# Fitting a minibinder to indolepyruvate oxidoreductase subunit beta

A surface that mixes hydrocarbon with charge poses a problem for any partner: nonpolar groups gain from being covered, while charged groups pay for the water they lose. The site studied here, on indolepyruvate oxidoreductase subunit beta from Eubacteriales, was of this kind. Its helices set leucine and isoleucine beside arginine, and its loops set proline beside aspartate.

Target sequence: MVKSIVIAGVGGQGTLLASRLIGEAATSKGYDVKVSEVHGMAQRGGSVITYVRYGDEVISPIIPLGEADVLIAFEQLEALRWIKYLKKGGLLISSTQKIDPMPVITSKMQYPDDIIDILSTRVDNCIFIDALSLAIKAGSSKAVNSVLIGRMAKDSDIDKDTWINALKKVAPLKFIDLNIIAFELGYNFS

Starting minibinder, 65 residues: QEPLFLLLMFIPGAHKVISALFIKKDPTKEDIKKTLKDLKKEVPELTEEDQQSLYEQFKEYFGIQ

The predicted pose of the binder on its target:
Amino acid sequence: MVKSIVIAGVGGQGTLLASRLIGEAATSKGYDVKVSEVHGMAQRGGSVITYVRYGDEVISPIIPLGEADVLIAFEQLEALRWIKYLKKGGLLISSTQKIDPMPVITSKMQYPDDIIDILSTRVDNCIFIDALSLAIKAGSSKAVNSVLIGRMAKDSDIDKDTWINALKKVAPLKFIDLNIIAFELGYNFS
Amino acid sequence: QEPLFLLLMFIPGAHKVISALFIKKDPTKEDIKKTLKDLKKEVPELTEEDQQSLYEQFKEYFGIQ
Repeated sequence: MVKSIVIAGVGGQGTLLASRLIGEAATSKGYDVKVSEVHGMAQRGGSVITYVRYGDEVISPIIPLGEADVLIAFEQLEALRWIKYLKKGGLLISSTQKIDPMPVITSKMQYPDDIIDILSTRVDNCIFIDALSLAIKAGSSKAVNSVLIGRMAKDSDIDKDTWINALKKVAPLKFIDLNIIAFELGYNFS
Repeated sequence: QEPLFLLLMFIPGAHKVISALFIKKDPTKEDIKKTLKDLKKEVPELTEEDQQSLYEQFKEYFGIQ
């Protein structure tokens, strides 16, 4: 059994730590792990995706369209951009954060106000979480990744303590405690 | 390639048209064609090339052959 996870965000911040956290937790559990860090090299504006796959045996780090078990999105429009990777019955965990992908020049351009409604129509299993507010509550807006991974961890076959130990290994030493708090806030999100 | 329809969603008139397509569970080629016609009304600057690109992007996004 191979679990396939797509992580999507803007600017690449936190998506790398999120992929490393999943990779470390899965390795600690004894799984084979493959990660492919894909940067939007042809794209201006920093749309970034990462593939993480783990299981008893993982042949390829690449996740085909429609084969992801989980899509973790750091931003609403990025969730919509990449839901084509999510399998039928797969789980979308998306931050409610809105980040303009380009300069908004006039009052006639507006971030869409119905992305969550669209995603809910297109995806059977959706979790929307204000990960930015929870990360700030934990001590830093930079801990959004730990909030999102915490919510995914609740439904994973990897125990909470393994995730916490993985955080201690991959998070910068100065920020371990706040990332654990952020993870717990996501894990306990209802 | 960056989907043009994502950029158009930042234009309120075009956004409403695209959202109406995206809330359909199983959109058809005819739904896409109607959407493109409505988009042209909202964004008259769309060229025939733009409309063909949007058609292909919508087909790919919805998995339509």

All structures and effects on binding were a prediction model's plausible estimates, and none was measured. Each variant was compared with the parent sequence, meaning the best design up to that point, and only replacements that improved on it were carried forward.

## 1. L6I

In the binder's first helix, L6 rested against target L77 and R81. The predicted affinity of the L6I variant came out even with that of the parent sequence, and leucine stayed. Isoleucine kept both partners and reached target L80, while binder M9 and Y61 lost touch with that residue. The position appeared to tolerate a change in branching.

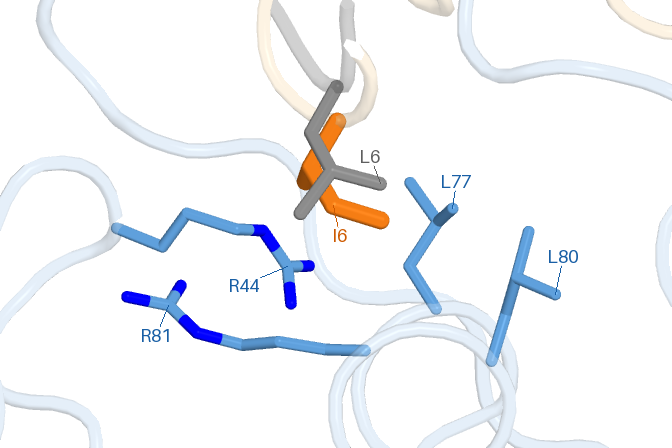
L6I near target R44, L77, L80 and R81, with the old side chain in gray, the new one in orange and target residues in blue. Only one of the repeated predictions is pictured each time, with dashes for its possible hydrogen bonds; only those that persist from model to model count as bonds in the text.

## 2. F10D

Binder F10, also in the first helix, lay against target L77, P101 and the loop from M109 to P112, its backbone hydrogen-bonded to that of Q110. With F10D in place, the binder was predicted to bind far worse. No reliable bound arrangement emerged. Aspartate presumably could not replace the ring's broad nonpolar surface, and its charge would have been costly to bury.

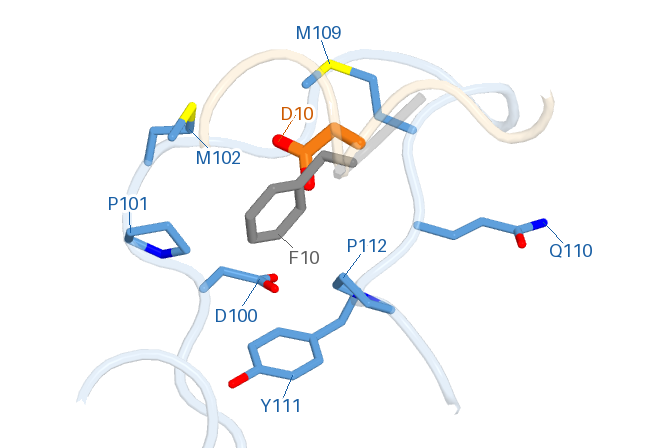
F10D laid onto the pose of the parent sequence, with target D100 to M102 and M109 to P112.

## 3. F62E

In the binder's fourth helix, F62 leaned on target R122. The F62E variant brought a gain in predicted affinity and became the parent sequence. Glutamate formed a salt bridge with R122, suggesting that a countercharge suited this arginine better than an aromatic face. Other contacts shifted too: binder F22 left target L80 and settled against R122.

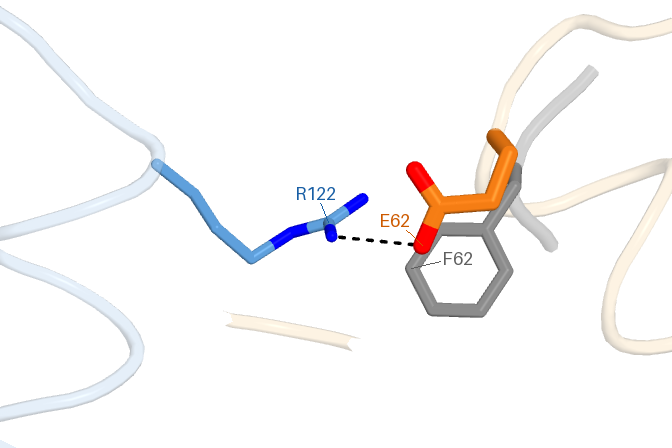
F62E beside target R122.

## 4. M9L

Binder M9 now extended from the first helix to target P112. In the model, the M9L variant engaged the target less strongly than the parent sequence did. Leucine only grazed target L77, L80, Q110 and P112. Although similarly hydrophobic, it probably lacked the reach and flexibility of methionine's unbranched chain.

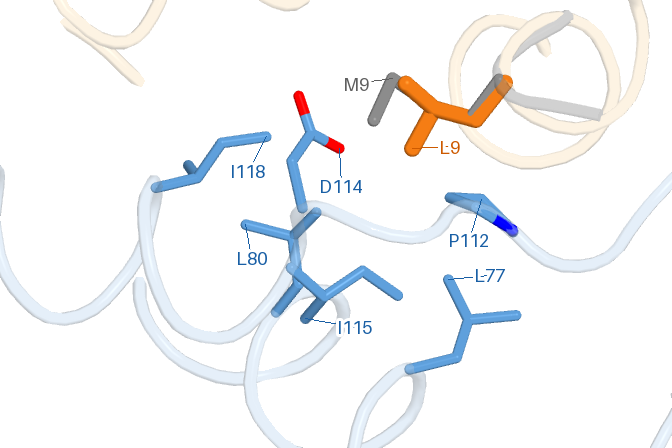
M9L among target L77, L80, P112, D114, I115 and I118.

## 5. L6I

The L6I replacement was repeated in the parent sequence carrying E62, where binder L6 touched target L77, L80 and R81. The variant was predicted to be neither stronger nor weaker and was not kept. Isoleucine held L77 and R81 but this time missed L80, so nonpolar character seemed to matter more than the exact set of neighbors.

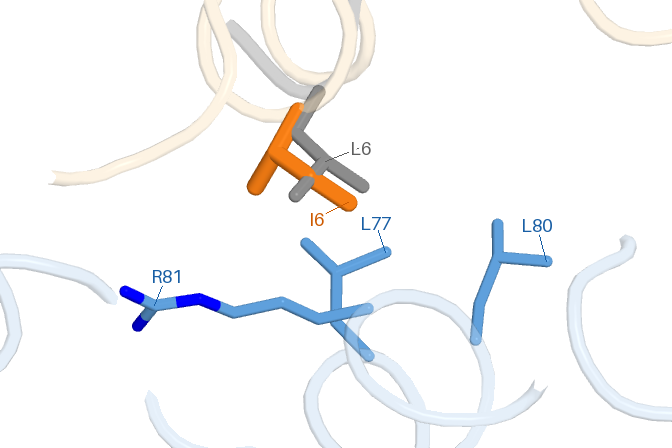
L6I with target L77, L80 and R81.

## 6. H15Y

In the binder's second helix, H15 lay against target D114 and hydrogen-bonded to it. Set against the parent sequence, the H15Y variant came out far behind in computed affinity. Yet tyrosine bonded to both the side chain and backbone of D114 and touched target P112 and I118. Meanwhile, binder S19 lost its hydrogen bond to D114, M9 lost P112, and L6 lost L80. The larger ring may have made its contacts at its neighbors' expense.

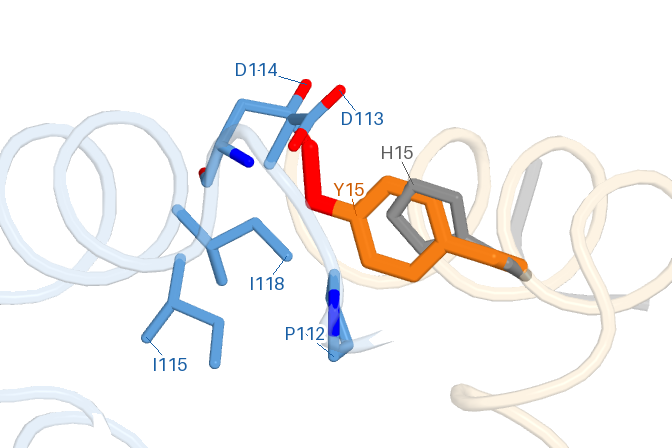
H15Y with target P112 to I115 and I118.

## 7. P12H

Binder P12, early in the second helix, had no persistent contact with the target. With P12H in place, predicted binding was worse. Histidine found no lasting partner either, and although contacts shifted around binder E60 and Y61, they offered no clear explanation. Proline's rigidity may have helped to shape the start of the helix.

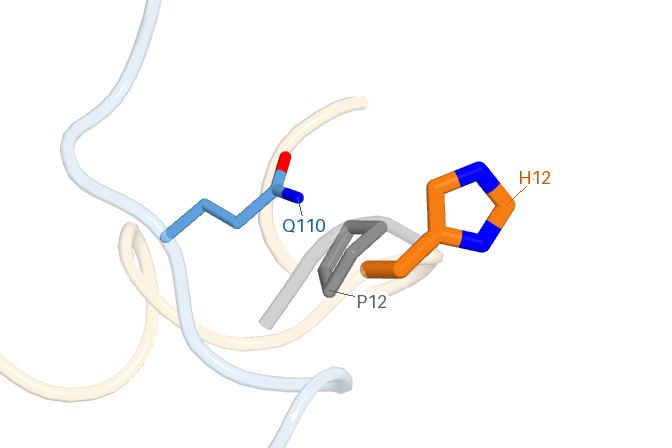
P12H near target Q110.

## 8. M9V

The M9V replacement shortened the binder side chain that met target P112. It brought a large loss in predicted affinity. Valine still touched P112, but binder F10 no longer lay against target Q110, nor binder F22 against target R122. Together with M9L, this suggested a need for a long, unbranched chain. Valine's low helix propensity may have added to the cost.

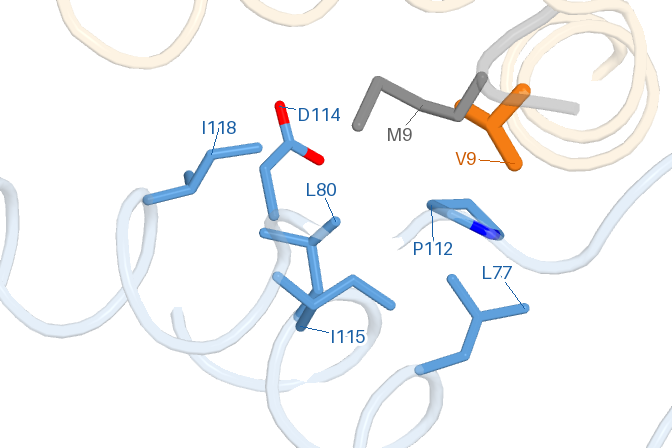
M9V among target L77, L80, P112, D114, I115 and I118.

## 9. L6Q

The L6Q replacement put an amide where the binder's leucine met target L77, L80 and R81. The variant was computed to engage the target far less strongly than the parent sequence did, and it could not be placed with confidence. Since isoleucine had been tolerated, the likely fault was a polar group facing leucines whose side chains offered no hydrogen bonds.

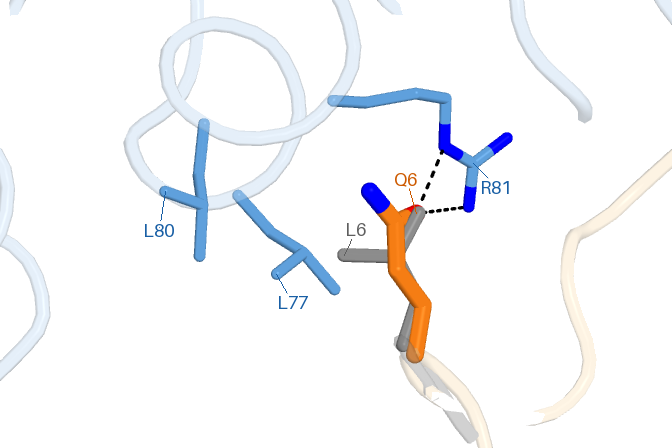
L6Q with target L77, L80 and R81.

## 10. Y61E

Binder Y61, in the fourth helix, lay across target R81, I83 and K84. It hydrogen-bonded to the backbone of R81 and, through its own backbone, to target R122. Built from this parent sequence, Y61E was predicted to be a much weaker binder. Its position on the target was uncertain. Despite the positive charges nearby, glutamate apparently could not stand in for the ring and its hydroxyl donor.

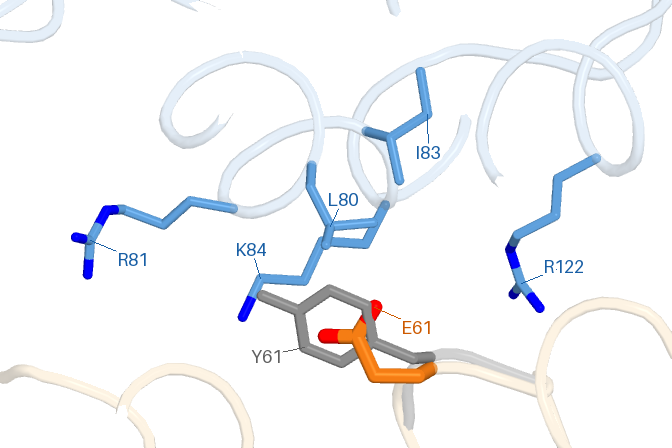
Y61E with target L80, R81, I83, K84 and R122.

## 11. F22L

In the binder's second helix, F22 touched target I118 and R122, with a backbone hydrogen bond to the latter. The modelled affinity of the F22L variant came out ahead, making it the parent sequence. Leucine kept I118 and the hydrogen bond but no longer pressed on R122. Binder Y61 also moved its hydrogen bond from the backbone of target R81 to that of L80. A smaller hydrophobe may have eased the fit of this region.

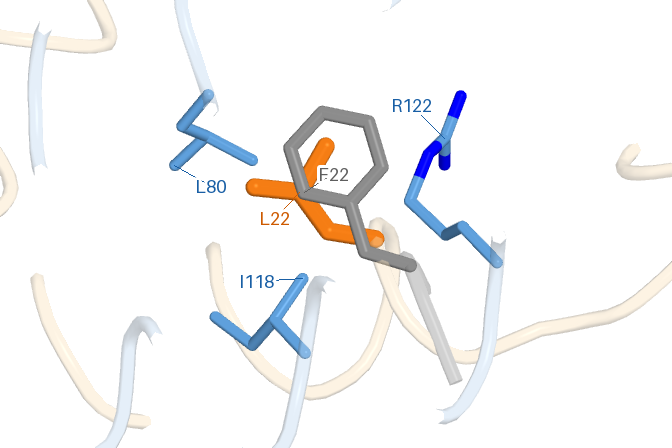
F22L with target L80, I118 and R122.

## 12. E62D

Binder E62 formed a salt bridge with target R122. With E62D in place, the binder was expected to bind worse. Aspartate preserved the bridge, so charge pairing alone did not explain the difference. Binder Y61 lost its bond to the backbone of target L80, perhaps because the shorter acid reached the arginine only by shifting its helix.

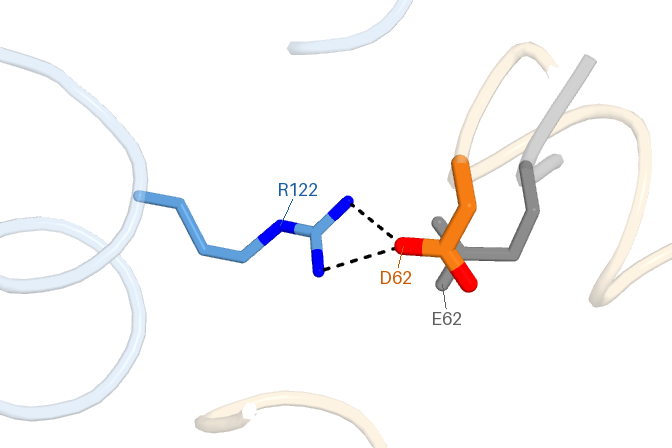
E62D beside target R122.

## 13. L22D

Binder L22 covered target I118 while its backbone bonded to R122. The L22D variant showed a steep fall in predicted affinity and gave no dependable model of the complex. Phenylalanine and leucine had both offered I118 a nonpolar surface, whereas a carboxylate would probably have shed water there with little in return.

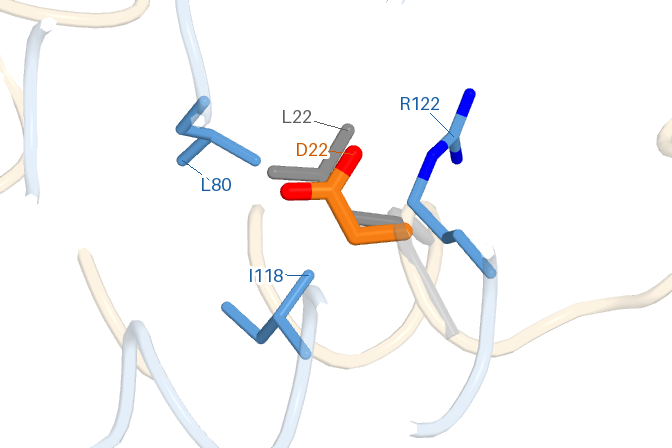
L22D laid onto the pose of the parent sequence, with target L80, I118 and R122.

## 14. L4D

Binder L4, in the loop before the first helix, had no regular partner on the target. The L4D variant was predicted to engage the target more strongly than the parent sequence did, and it took over that role. Aspartate formed a salt bridge with target R81 in place of the one from binder E2, and binder L7 gained contact with target P101. Position 4 may have been the better place from which to pair with this arginine.

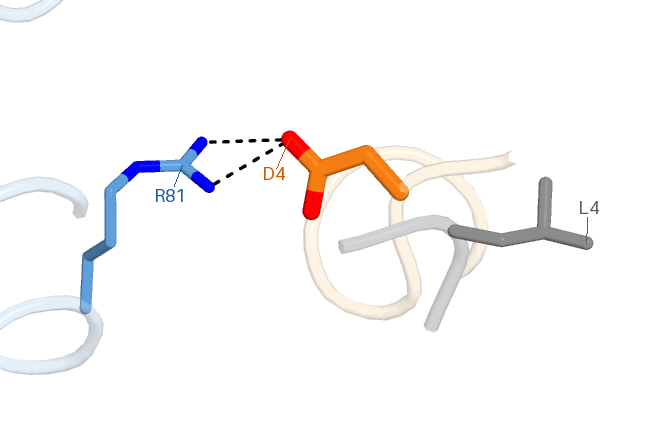
L4D beside target R81.

## 15. Y61E

The Y61E replacement was repeated with D4 and L22 present. Binder Y61 now touched target L80 and R122 and hydrogen-bonded to the backbone of L80. The variant was by far the weaker binder in the prediction. Glutamate made only a backbone hydrogen bond to R122, supporting the inference that tyrosine's side chain mattered in either setting.

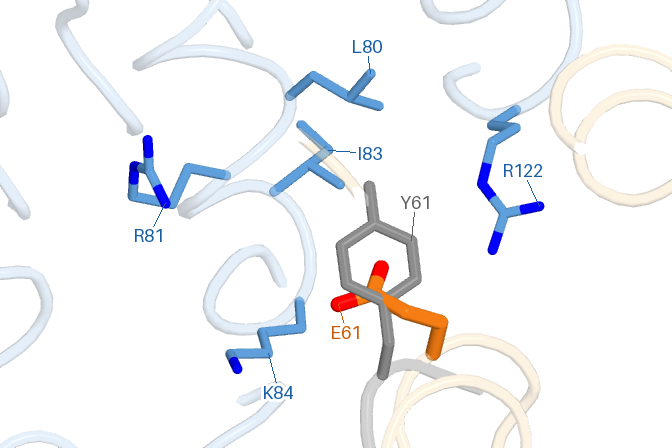
Y61E among target L80, R81, I83, K84 and R122.

## What the target favored

The best design combined L4D/F22L/F62E. It had a confidently modelled interface and was predicted to bind far better than the starting minibinder.

Its sequence: QEPDFLLLMFIPGAHKVISALLIKKDPTKEDIKKTLKDLKKEVPELTEEDQQSLYEQFKEYEGIQ

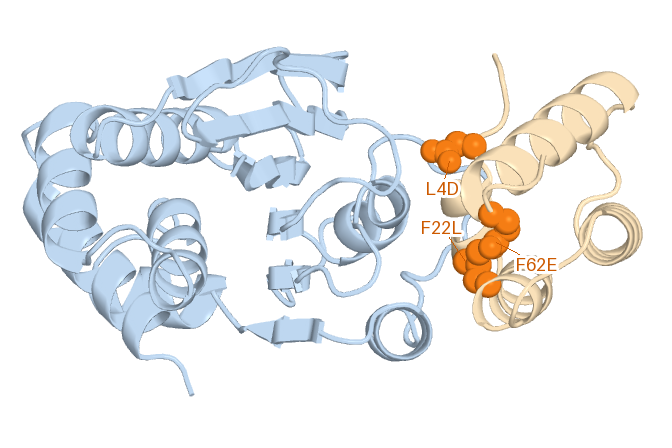
The whole final complex, with the target in pale blue, the binder in pale orange and the side chains changed by L4D/F22L/F62E as orange spheres.

The predictions favored a closely fitted nonpolar core. On the binder's first helix, this meant leucine or isoleucine at position 6 against target L77 and R81, methionine at 9 reaching L80 and P112, and phenylalanine at 10 against P101 and the M109 to P112 loop. Leucine at binder position 22 suited target I118, and tyrosine at 61 supplied both a ring and a hydrogen bond to target L80.

Around this core, they favored well-placed polar partners: binder H15 and S19 for target D114, aspartate at 4 for target R81, and glutamate rather than aspartate at 62 for target R122. They disfavored acids at binder positions 10, 22 and 61, glutamine at 6, branched chains at 9, tyrosine at 15 and histidine in place of P12. Negative charge helped where it could pair with an arginine without displacing a side chain that the nonpolar core appeared to need.